# Binding an XRE family regulator with a helical minibinder

The target was a DNA-binding transcriptional regulator of the XRE family from Pectinatus, possibly a single domain of it.

Target sequence: MLGSRLKKLRMQRKMSQQKLADIVGVNRTTIGKYELKNVRPAYEVLEKICRALHTTPEYLSGFDQIYPTREEEPRELISFIKEENYTLNGMEVTQKEKRRLSKIIEALYVDESEEESTKRKNK

Its site combined the nonpolar side chains of M15, I23 and A52 with H54 and the basic residues R13, K14, K19, K48 and R51. The binder had 74 residues arranged in three helices.

Starting binder: SEESEEERKLKRRIRRLERQIIYYYNKFPNLDEKTHEEAYKIIAKLVKAKSLEETEALLKKELKVLKEAAKKQQ

Backbone model:
Amino acid sequence: MLGSRLKKLRMQRKMSQQKLADIVGVNRTTIGKYELKNVRPAYEVLEKICRALHTTPEYLSGFDQIYPTREEEPRELISFIKEENYTLNGMEVTQKEKRRLSKIIEALYVDESEEESTKRKNK
Amino acid sequence: SEESEEERKLKRRIRRLERQIIYYYNKFPNLDEKTHEEAYKIIAKLVKAKSLEETEALLKKELKVLKEAAKKQQ
């Protein structure tokens, strides 16, 4: 489980076992053991591997696919509506339609904009 | 833990950079060896980074390397 995901991510980066070992500070054979024998890295080594491969301990352990790390960074809804491409009933939503949808959604979500708006959200 | 708002914003930028980097690796699986070697040098520093600010700066450098290499393929 951890080993197969580690190998997959490493190979996606075109990174040899030796290169990953050099980056993380372990022997190449240690990387081989992690990939093939279900040997679990110590937390410090696991953290370095995750940094090197732009992943998380949760993903390598399999929890991320069952319970994916949702955005600790939720996208702003209005930004999503304006910036992304999507369809409705098979037809691509135009920029005009996106602006109109944005205004409708903004009207539904009254906030404390009457307060001094220099705070809370825009900085 | 009681993170500052600024620290939370920094962590969000870092995750966005990581997702963009992953996107480029997936979309351009045949980047040349020179590009990968340049990225590995940055990744080696990233593994040793001691602050979130240093991490963000290194990720921006890695993303720039990938973007420039992707341009040459298109």
């Amino acid at each position: 489980m951890l080993g197969s995901r580690l190998k997959k991510l490493r190979m996606q980066r075109k990174m040899s076992q030796q290169k990953l070992a050099d980056i993380v500070g372990v022997n190449r054979t240690t990387i081989g053991k992690y990939e093939l024998k279900n040997v679990r890295p110590a937390y410090e080594v696991l953290e370095k591997i995750c940094r090197a491969l732009h992943t998380t301990p949760e993903y390598l352990s399999g929890f991320d696919q069952i319970y994916p790390t949702r955005e600790e960074e939720p996208r702003e809804l209005i930004s999503f509506i304006k910036e992304e491409n999507y369809t409705l009933n098979g037809m691509e939503v135009t920029q005009k339609e996106k602006r109109r949808l944005s205004k409708i959604i903004e009207a539904l979500y009254v906030d404390e904009s009457e307060e001094e708006s220099t705070k809370r959200k825009n900085k | 833990s009681e993170e500052s708002e600024e620290e939370r914003k920094l962590k969000r930028r870092i995750r966005r950079l990581e997702r963009q980097i992953i996107y480029y690796y997936n979309k351009f699986p045949n980047l040349d060896e020179k590009t990968h070697e340049e990225a590995y040098k940055i990744i080696a520093k990233l593994v040793k980074a001691k602050s979130l600010e240093e991490t963000e700066a290194l990720l921006k450098k890695e993303l720039k390397v990938l973007k420039e290499a992707a341009k040459k393929q298109q």

All structures and binding outcomes here were computed predictions, and none came from an assay. Each step made one or two substitutions in the incumbent, the best design up to that point.

## Helices 1 and 2 against the target

Step 1, the V47K variant, was dropped, with far worse predicted binding. In binder helix 2, V47 had nestled against target I23, K48 and A52 while its backbone hydrogen-bonded to target R51. The variant could not be placed reliably. A long, positive lysine probably suited neither the nonpolar patch nor its basic neighbours.

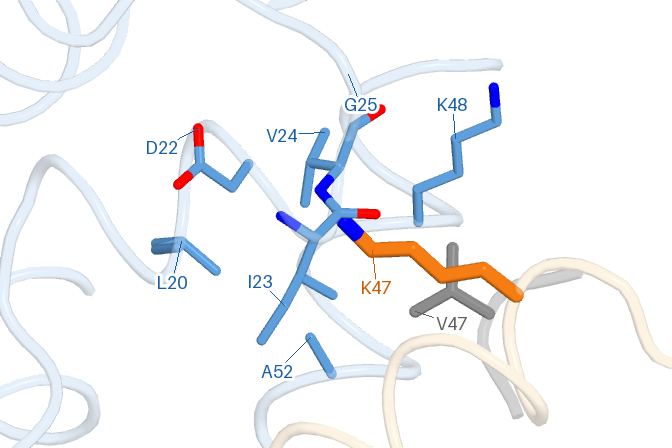
V47K overlaid on the earlier pose, with the old side chain gray, the new one orange, and target residues including I23, K48 and A52 blue. Only one of the repeated predictions is pictured each time, with dashes for its possible hydrogen bonds; only those that persist from model to model count as bonds in the text.

For step 2, A44L, the call was worse predicted binding. A44 in binder helix 2 had only grazed target I23, whereas leucine packed against it. The added contact did not explain the loss, though the larger side chain may have crowded a close fit.

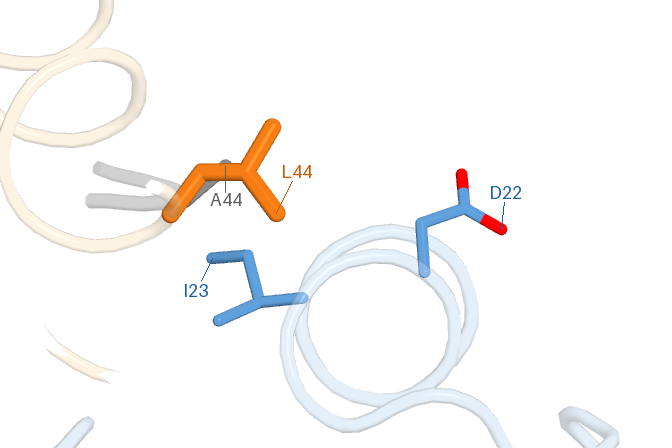
A44L beside target D22 and I23.

In step 3, Y25N and I43R together yielded a far looser binder in the prediction. Binder N25 still lay against target R13. Binder I43 had packed against target I23 and A52, while arginine touched M15 and A52 and hydrogen-bonded to the A52 backbone. Binder H36 and Y40 lost their hydrogen bonds to the target backbone around R13 and K14. New contacts from Y40 to target I23 and the K19 backbone, and from binder Y23 to target E76, apparently did not compensate. Neither substitution could be blamed alone.

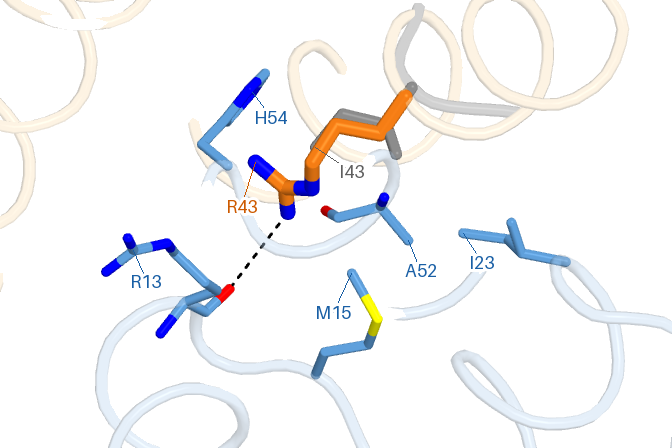
I43R near target M15, I23 and A52, with the old binder overlaid on the new pose.

Next to the incumbent, the N26F variant of step 4 was predicted to bind far worse. N26 in binder helix 1 had brushed target Q12. In a shifted pose, phenylalanine met target L2, R40, P41, Y43 and L46, and binder V47 lost its backbone hydrogen bond to target R51. The aromatic ring seemed to draw the binder toward another surface at the expense of the original fit.

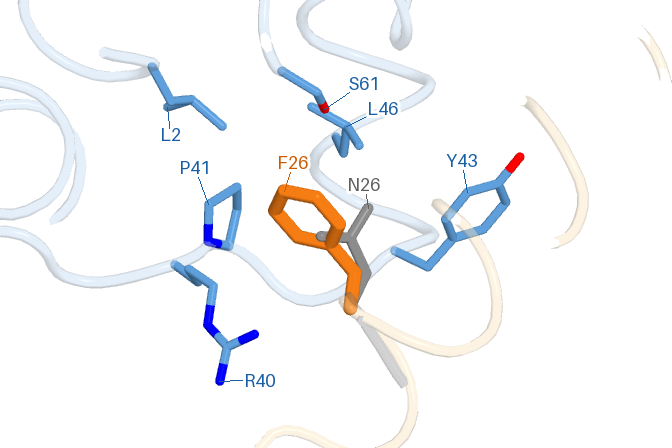
N26F among target L2, R40, P41, Y43 and L46, with the old binder overlaid on the new pose.

With R16Y in step 5, the complex was expected to be about as stable as before. Neither arginine nor tyrosine at this helix 1 position kept a steady contact with the target, which probably made the exchange unimportant. The starting design remained the incumbent.

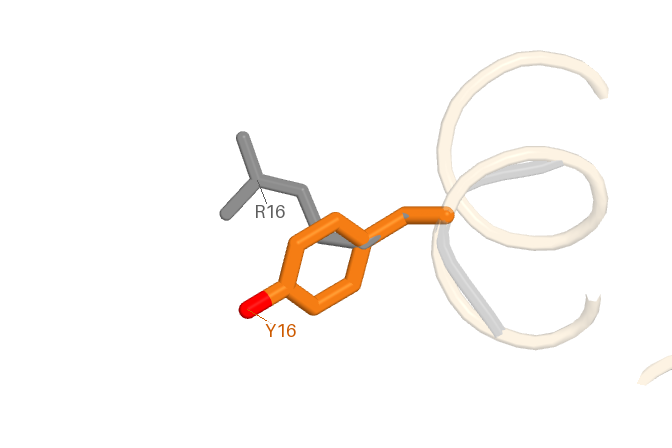
R16Y, with the old binder overlaid on the new pose and no target residue close enough to draw.

## Around target H54

Step 6, the variant with R19N and E62K, was discarded as a far worse predicted binder. Binder R19 had lightly touched target E73, and E62 in helix 3 had both packed against and hydrogen-bonded to target H54. No dependable pose emerged. Lysine cannot accept a hydrogen bond as glutamate can, a plausible cost, but its effect could not be separated from that of R19N.

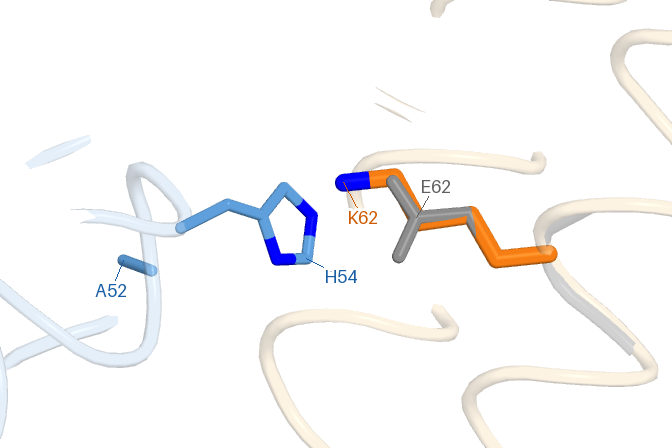
E62K overlaid on the earlier pose, beside target A52 and H54.

The call on step 7, binder R13N with I22E, was far worse predicted binding. The binder's R13 had no regular partner on the target, but its I22 had rested against target H54. The variant's placement was uncertain. Putting a charge at a packing position may have hurt, although either substitution could have contributed.

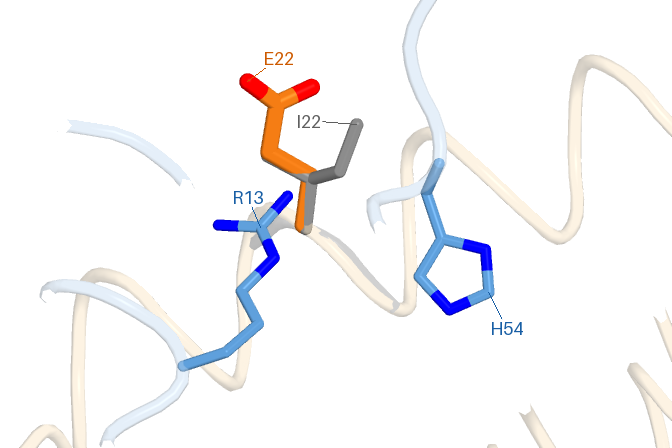
I22E overlaid on the earlier pose, near target R13 and H54.

## Along helix 2

V47P, applied in step 8, gave a far looser predicted complex. Proline kept only valine's contact with target I23, losing K48, A52 and the backbone bond to R51. As the pose moved, binder Y40 reached target I23 but gave up its hydrogen bonds to the R13 and K14 backbone. Proline lacks an amide hydrogen and restricts the chain, so it may have distorted the end of helix 2.

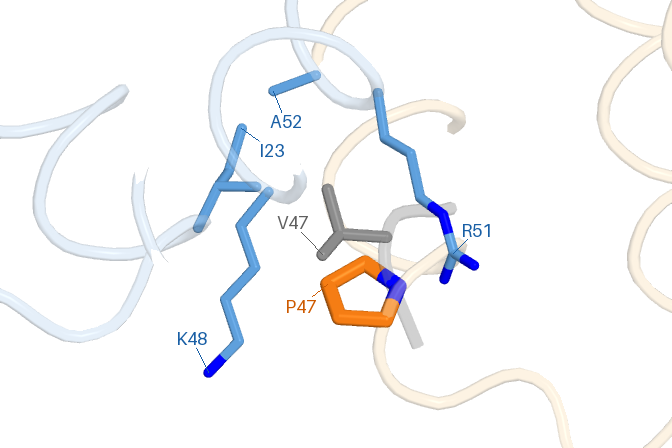
V47P with target I23, K48, R51 and A52.

Compared with the incumbent, the H36F variant of step 9 was modelled as binding worse. Binder H36 had packed against target R13 and K14 and hydrogen-bonded to the R13 backbone. Phenylalanine retained just the K14 contact. Its ring has no nitrogen to form that bond, suggesting that aromatic bulk alone was not enough here.

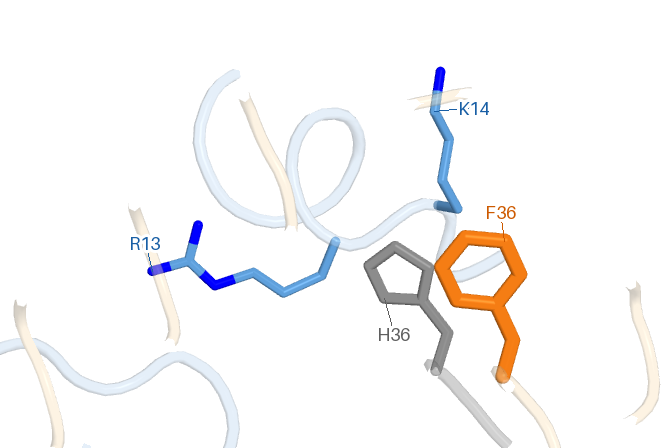
H36F next to target R13 and K14.

## The interface and its periphery

Once the binder acquired I14K in step 10, the complex was predicted to be more stable, and this variant became the incumbent. Position 14 in binder helix 1 made no lasting target contact with either side chain. The pose nevertheless shifted, bringing binder E18 and I43 against target H54. The benefit appeared indirect, and the contacts did not show how lysine produced it.

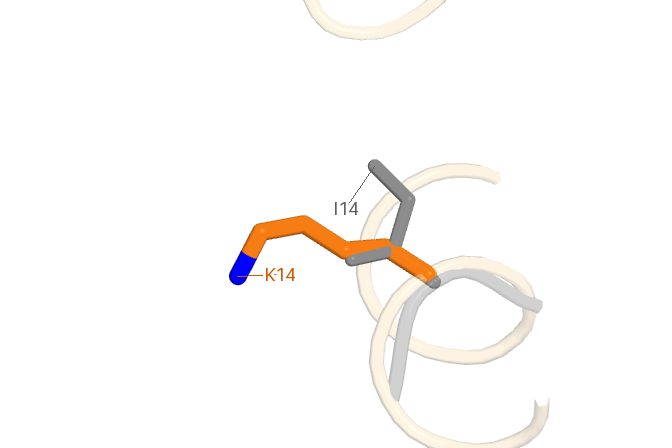
I14K, with the old binder overlaid on the new pose and no target residue in drawing range.

Step 11, the variant adding I22T and Y40H, was a keeper, with better predicted binding. Binder position 22 traded packing against target H54 for a threonine hydrogen bond to target R13. Binder Y40 had by then been hydrogen-bonding to the backbone of target R13, K14 and M15. The smaller histidine kept the R13 bond and the packing against M15 and K19.

In the adjusted pose, binder R15 hydrogen-bonded to the target H54 backbone and leaned on T56, while binder I43 reached target M15. Binder H36 lost its contacts with target R13, and binder E37 its salt bridge to target K19. The gains evidently outweighed these losses, and both substitutions were carried forward with the credit shared.

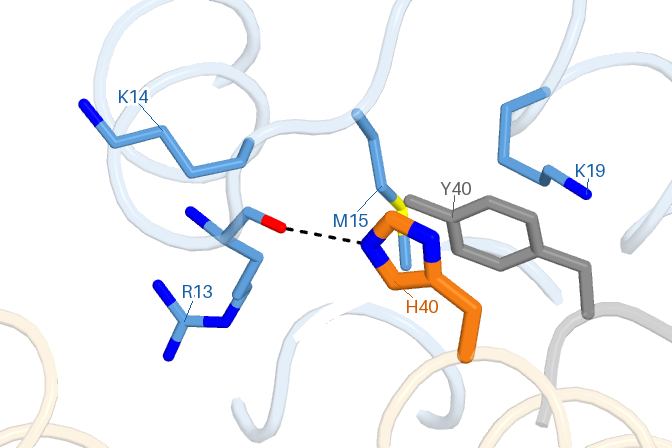
Y40H with target R13, K14, M15 and K19.

For K61E, step 12, the predicted call was far worse binding. Neither residue at this helix 3 position held a target contact, yet the pose moved and binder R15 lost its grip on target H54 and T56. Reversing the charge may have altered interactions within the binder, but the contacts left the cause open.

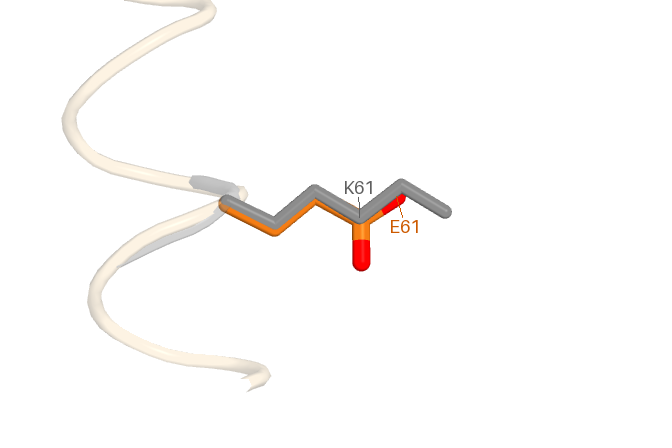
K61E, with the old binder overlaid on the new pose and no target residue near enough to show.

## Near target R51

N26L and V47K, applied in step 13, yielded a far looser binder by prediction. Binder N26 now had a hydrogen bond to target Q12 that a leucine side chain could not make, and V47 still sat against target I23, K48 and A52. No trustworthy pose was found. V47K alone had been very damaging in step 1, so this pair revealed little about leucine.

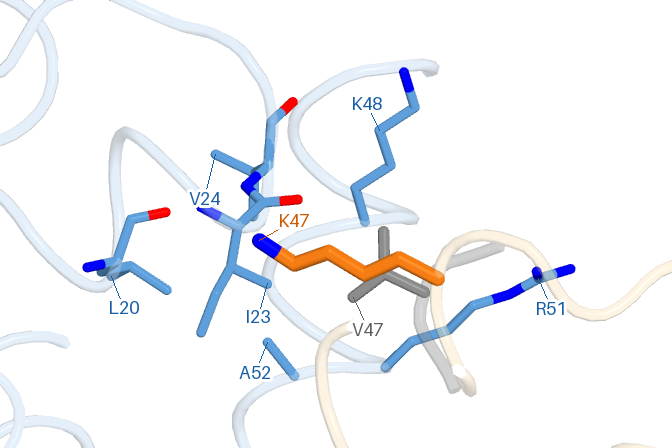
V47K overlaid on the earlier pose, near target I23, K48, R51 and A52.

Beside the incumbent, the V47S variant of step 14 was computed to bind far worse. Serine merely skimmed target I23 and R51, without valine's packing. The binder shifted, its L46 backbone took up a hydrogen bond to target R51, and its R15 lost the bond to the target H54 backbone. Since serine is small and neutral, position 47 seemed to need nonpolar bulk as well as freedom from positive charge.

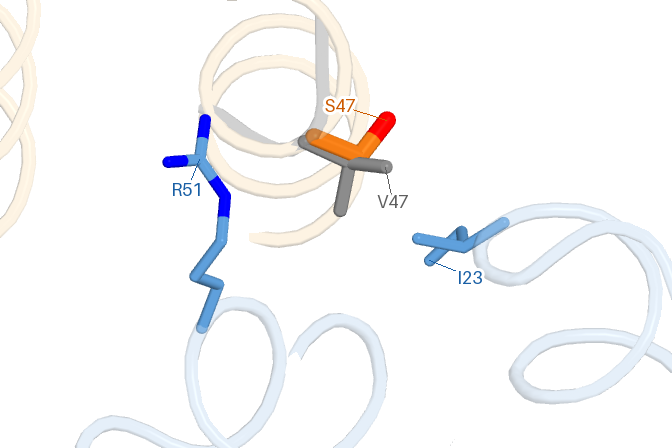
V47S by target I23 and R51, with the old binder overlaid on the new pose.

With A49G in step 15, the complex was expected to be far less stable. Binder A49, in the loop after helix 2, had hydrogen-bonded through its backbone to target R51. The variant had no reliable placement. Glycine can make the same bond, so its greater flexibility may have unsettled the loop that presented it.

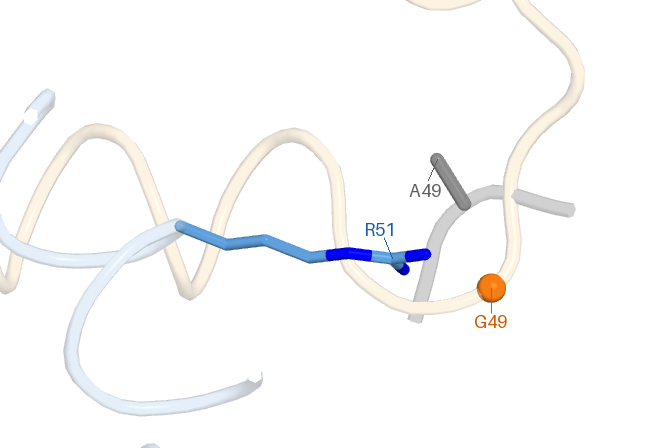
A49G overlaid on the earlier pose, beside target R51.

## The end of helix 1 and the adjoining loop

Step 16, the Y24D variant, was dropped for far worse predicted binding. Binder Y24 had made no consistent target contact, and the variant's pose was unresolved, so contacts offered no explanation. Aspartate favors helices poorly, and the tyrosine might also have supported the binder's own fold.

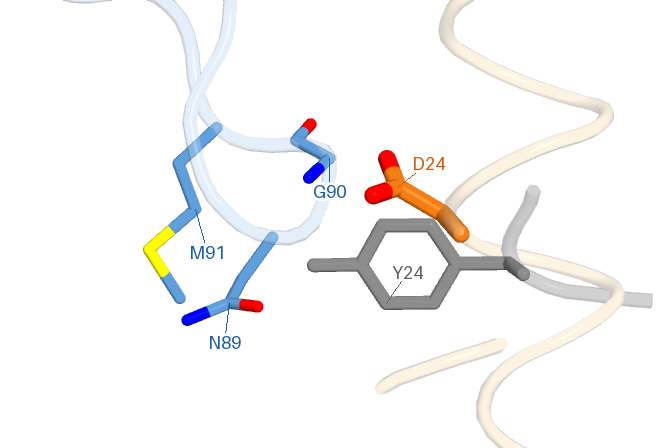
Y24D overlaid on the earlier pose, with target N89, G90 and M91.

The call for N26D in step 17 was better predicted binding, making this variant the incumbent. Aspartate preserved asparagine's hydrogen bond to target Q12. Farther along helix 1, binder R15 gained a salt bridge to target E73, and binder R19 settled against target P74. Unlike phenylalanine or leucine, aspartate kept a short, polar shape, and its charge may have suited the basic stretch beside Q12.

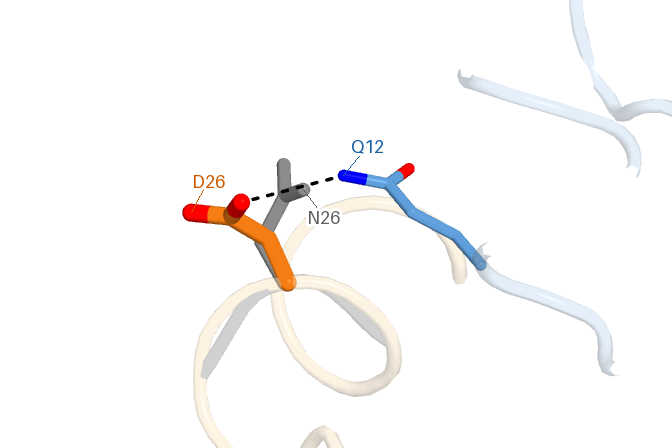
N26D beside target Q12, with the old binder overlaid on the new pose.

P29E and V47R, applied in step 18, produced a far looser predicted complex. Binder P29 had made a backbone hydrogen bond to target K14, and V47 had covered target I23, K48 and A52. The variant could not be positioned with confidence. Arginine probably shared lysine's difficulty at position 47, and losing proline may have loosened the loop, but neither effect was isolated.

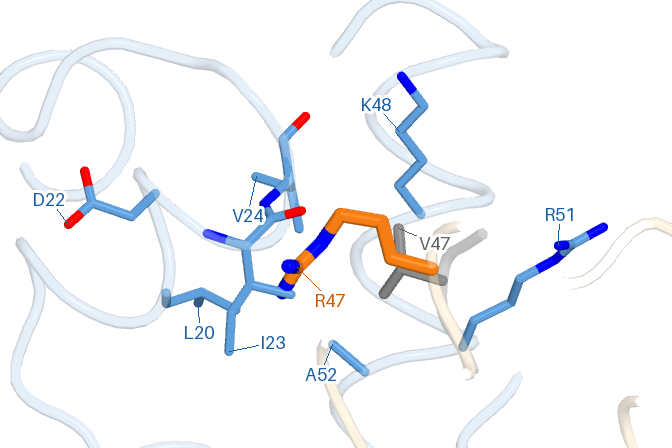
V47R overlaid on the earlier pose, among target I23, K48, R51 and A52.

## The whole interface

The best design carried I14K, I22T, N26D and Y40H. It was predicted to bind far better than the starting binder, with a confidently modelled interface.

Final binder: SEESEEERKLKRRKRRLERQITYYYDKFPNLDEKTHEEAHKIIAKLVKAKSLEETEALLKKELKVLKEAAKKQQ

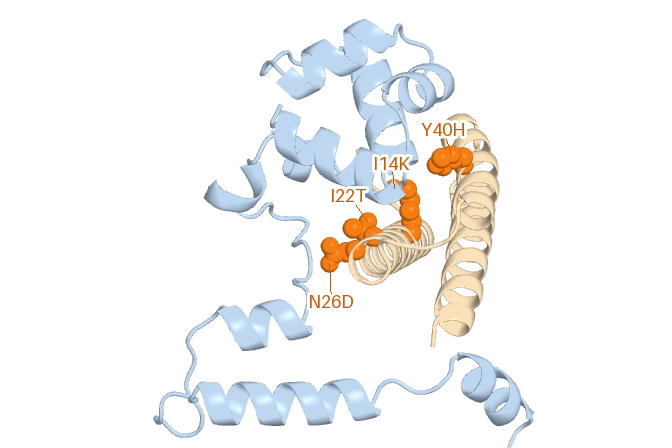
The final complex, with the target pale blue, the binder pale orange, and side chains that differ from the start as orange spheres.

The predictions favored compact nonpolar side chains on binder helix 2, with V47 against target I23, K48 and A52, and I43 against target M15, I23, A52 and H54. The backbones of binder V47 and A49 held target R51. Along target Q12 to M15, they favored hydrogen-bonding side chains, namely binder D26 and the jointly introduced T22 and H40, supported by Y25, P29 and H36. Binder E18, I21 and E62 surrounded target H54, while the positive R15 and R19 paired with target E73.

The predictions disfavored positive charge, serine or proline at binder position 47, leucine at 44, phenylalanine at 26 or 36, and glycine at 49. Positions without steady target contacts also mattered: lysine at binder position 14 improved predicted binding, whereas an acidic residue at 24 or 61 weakened it greatly.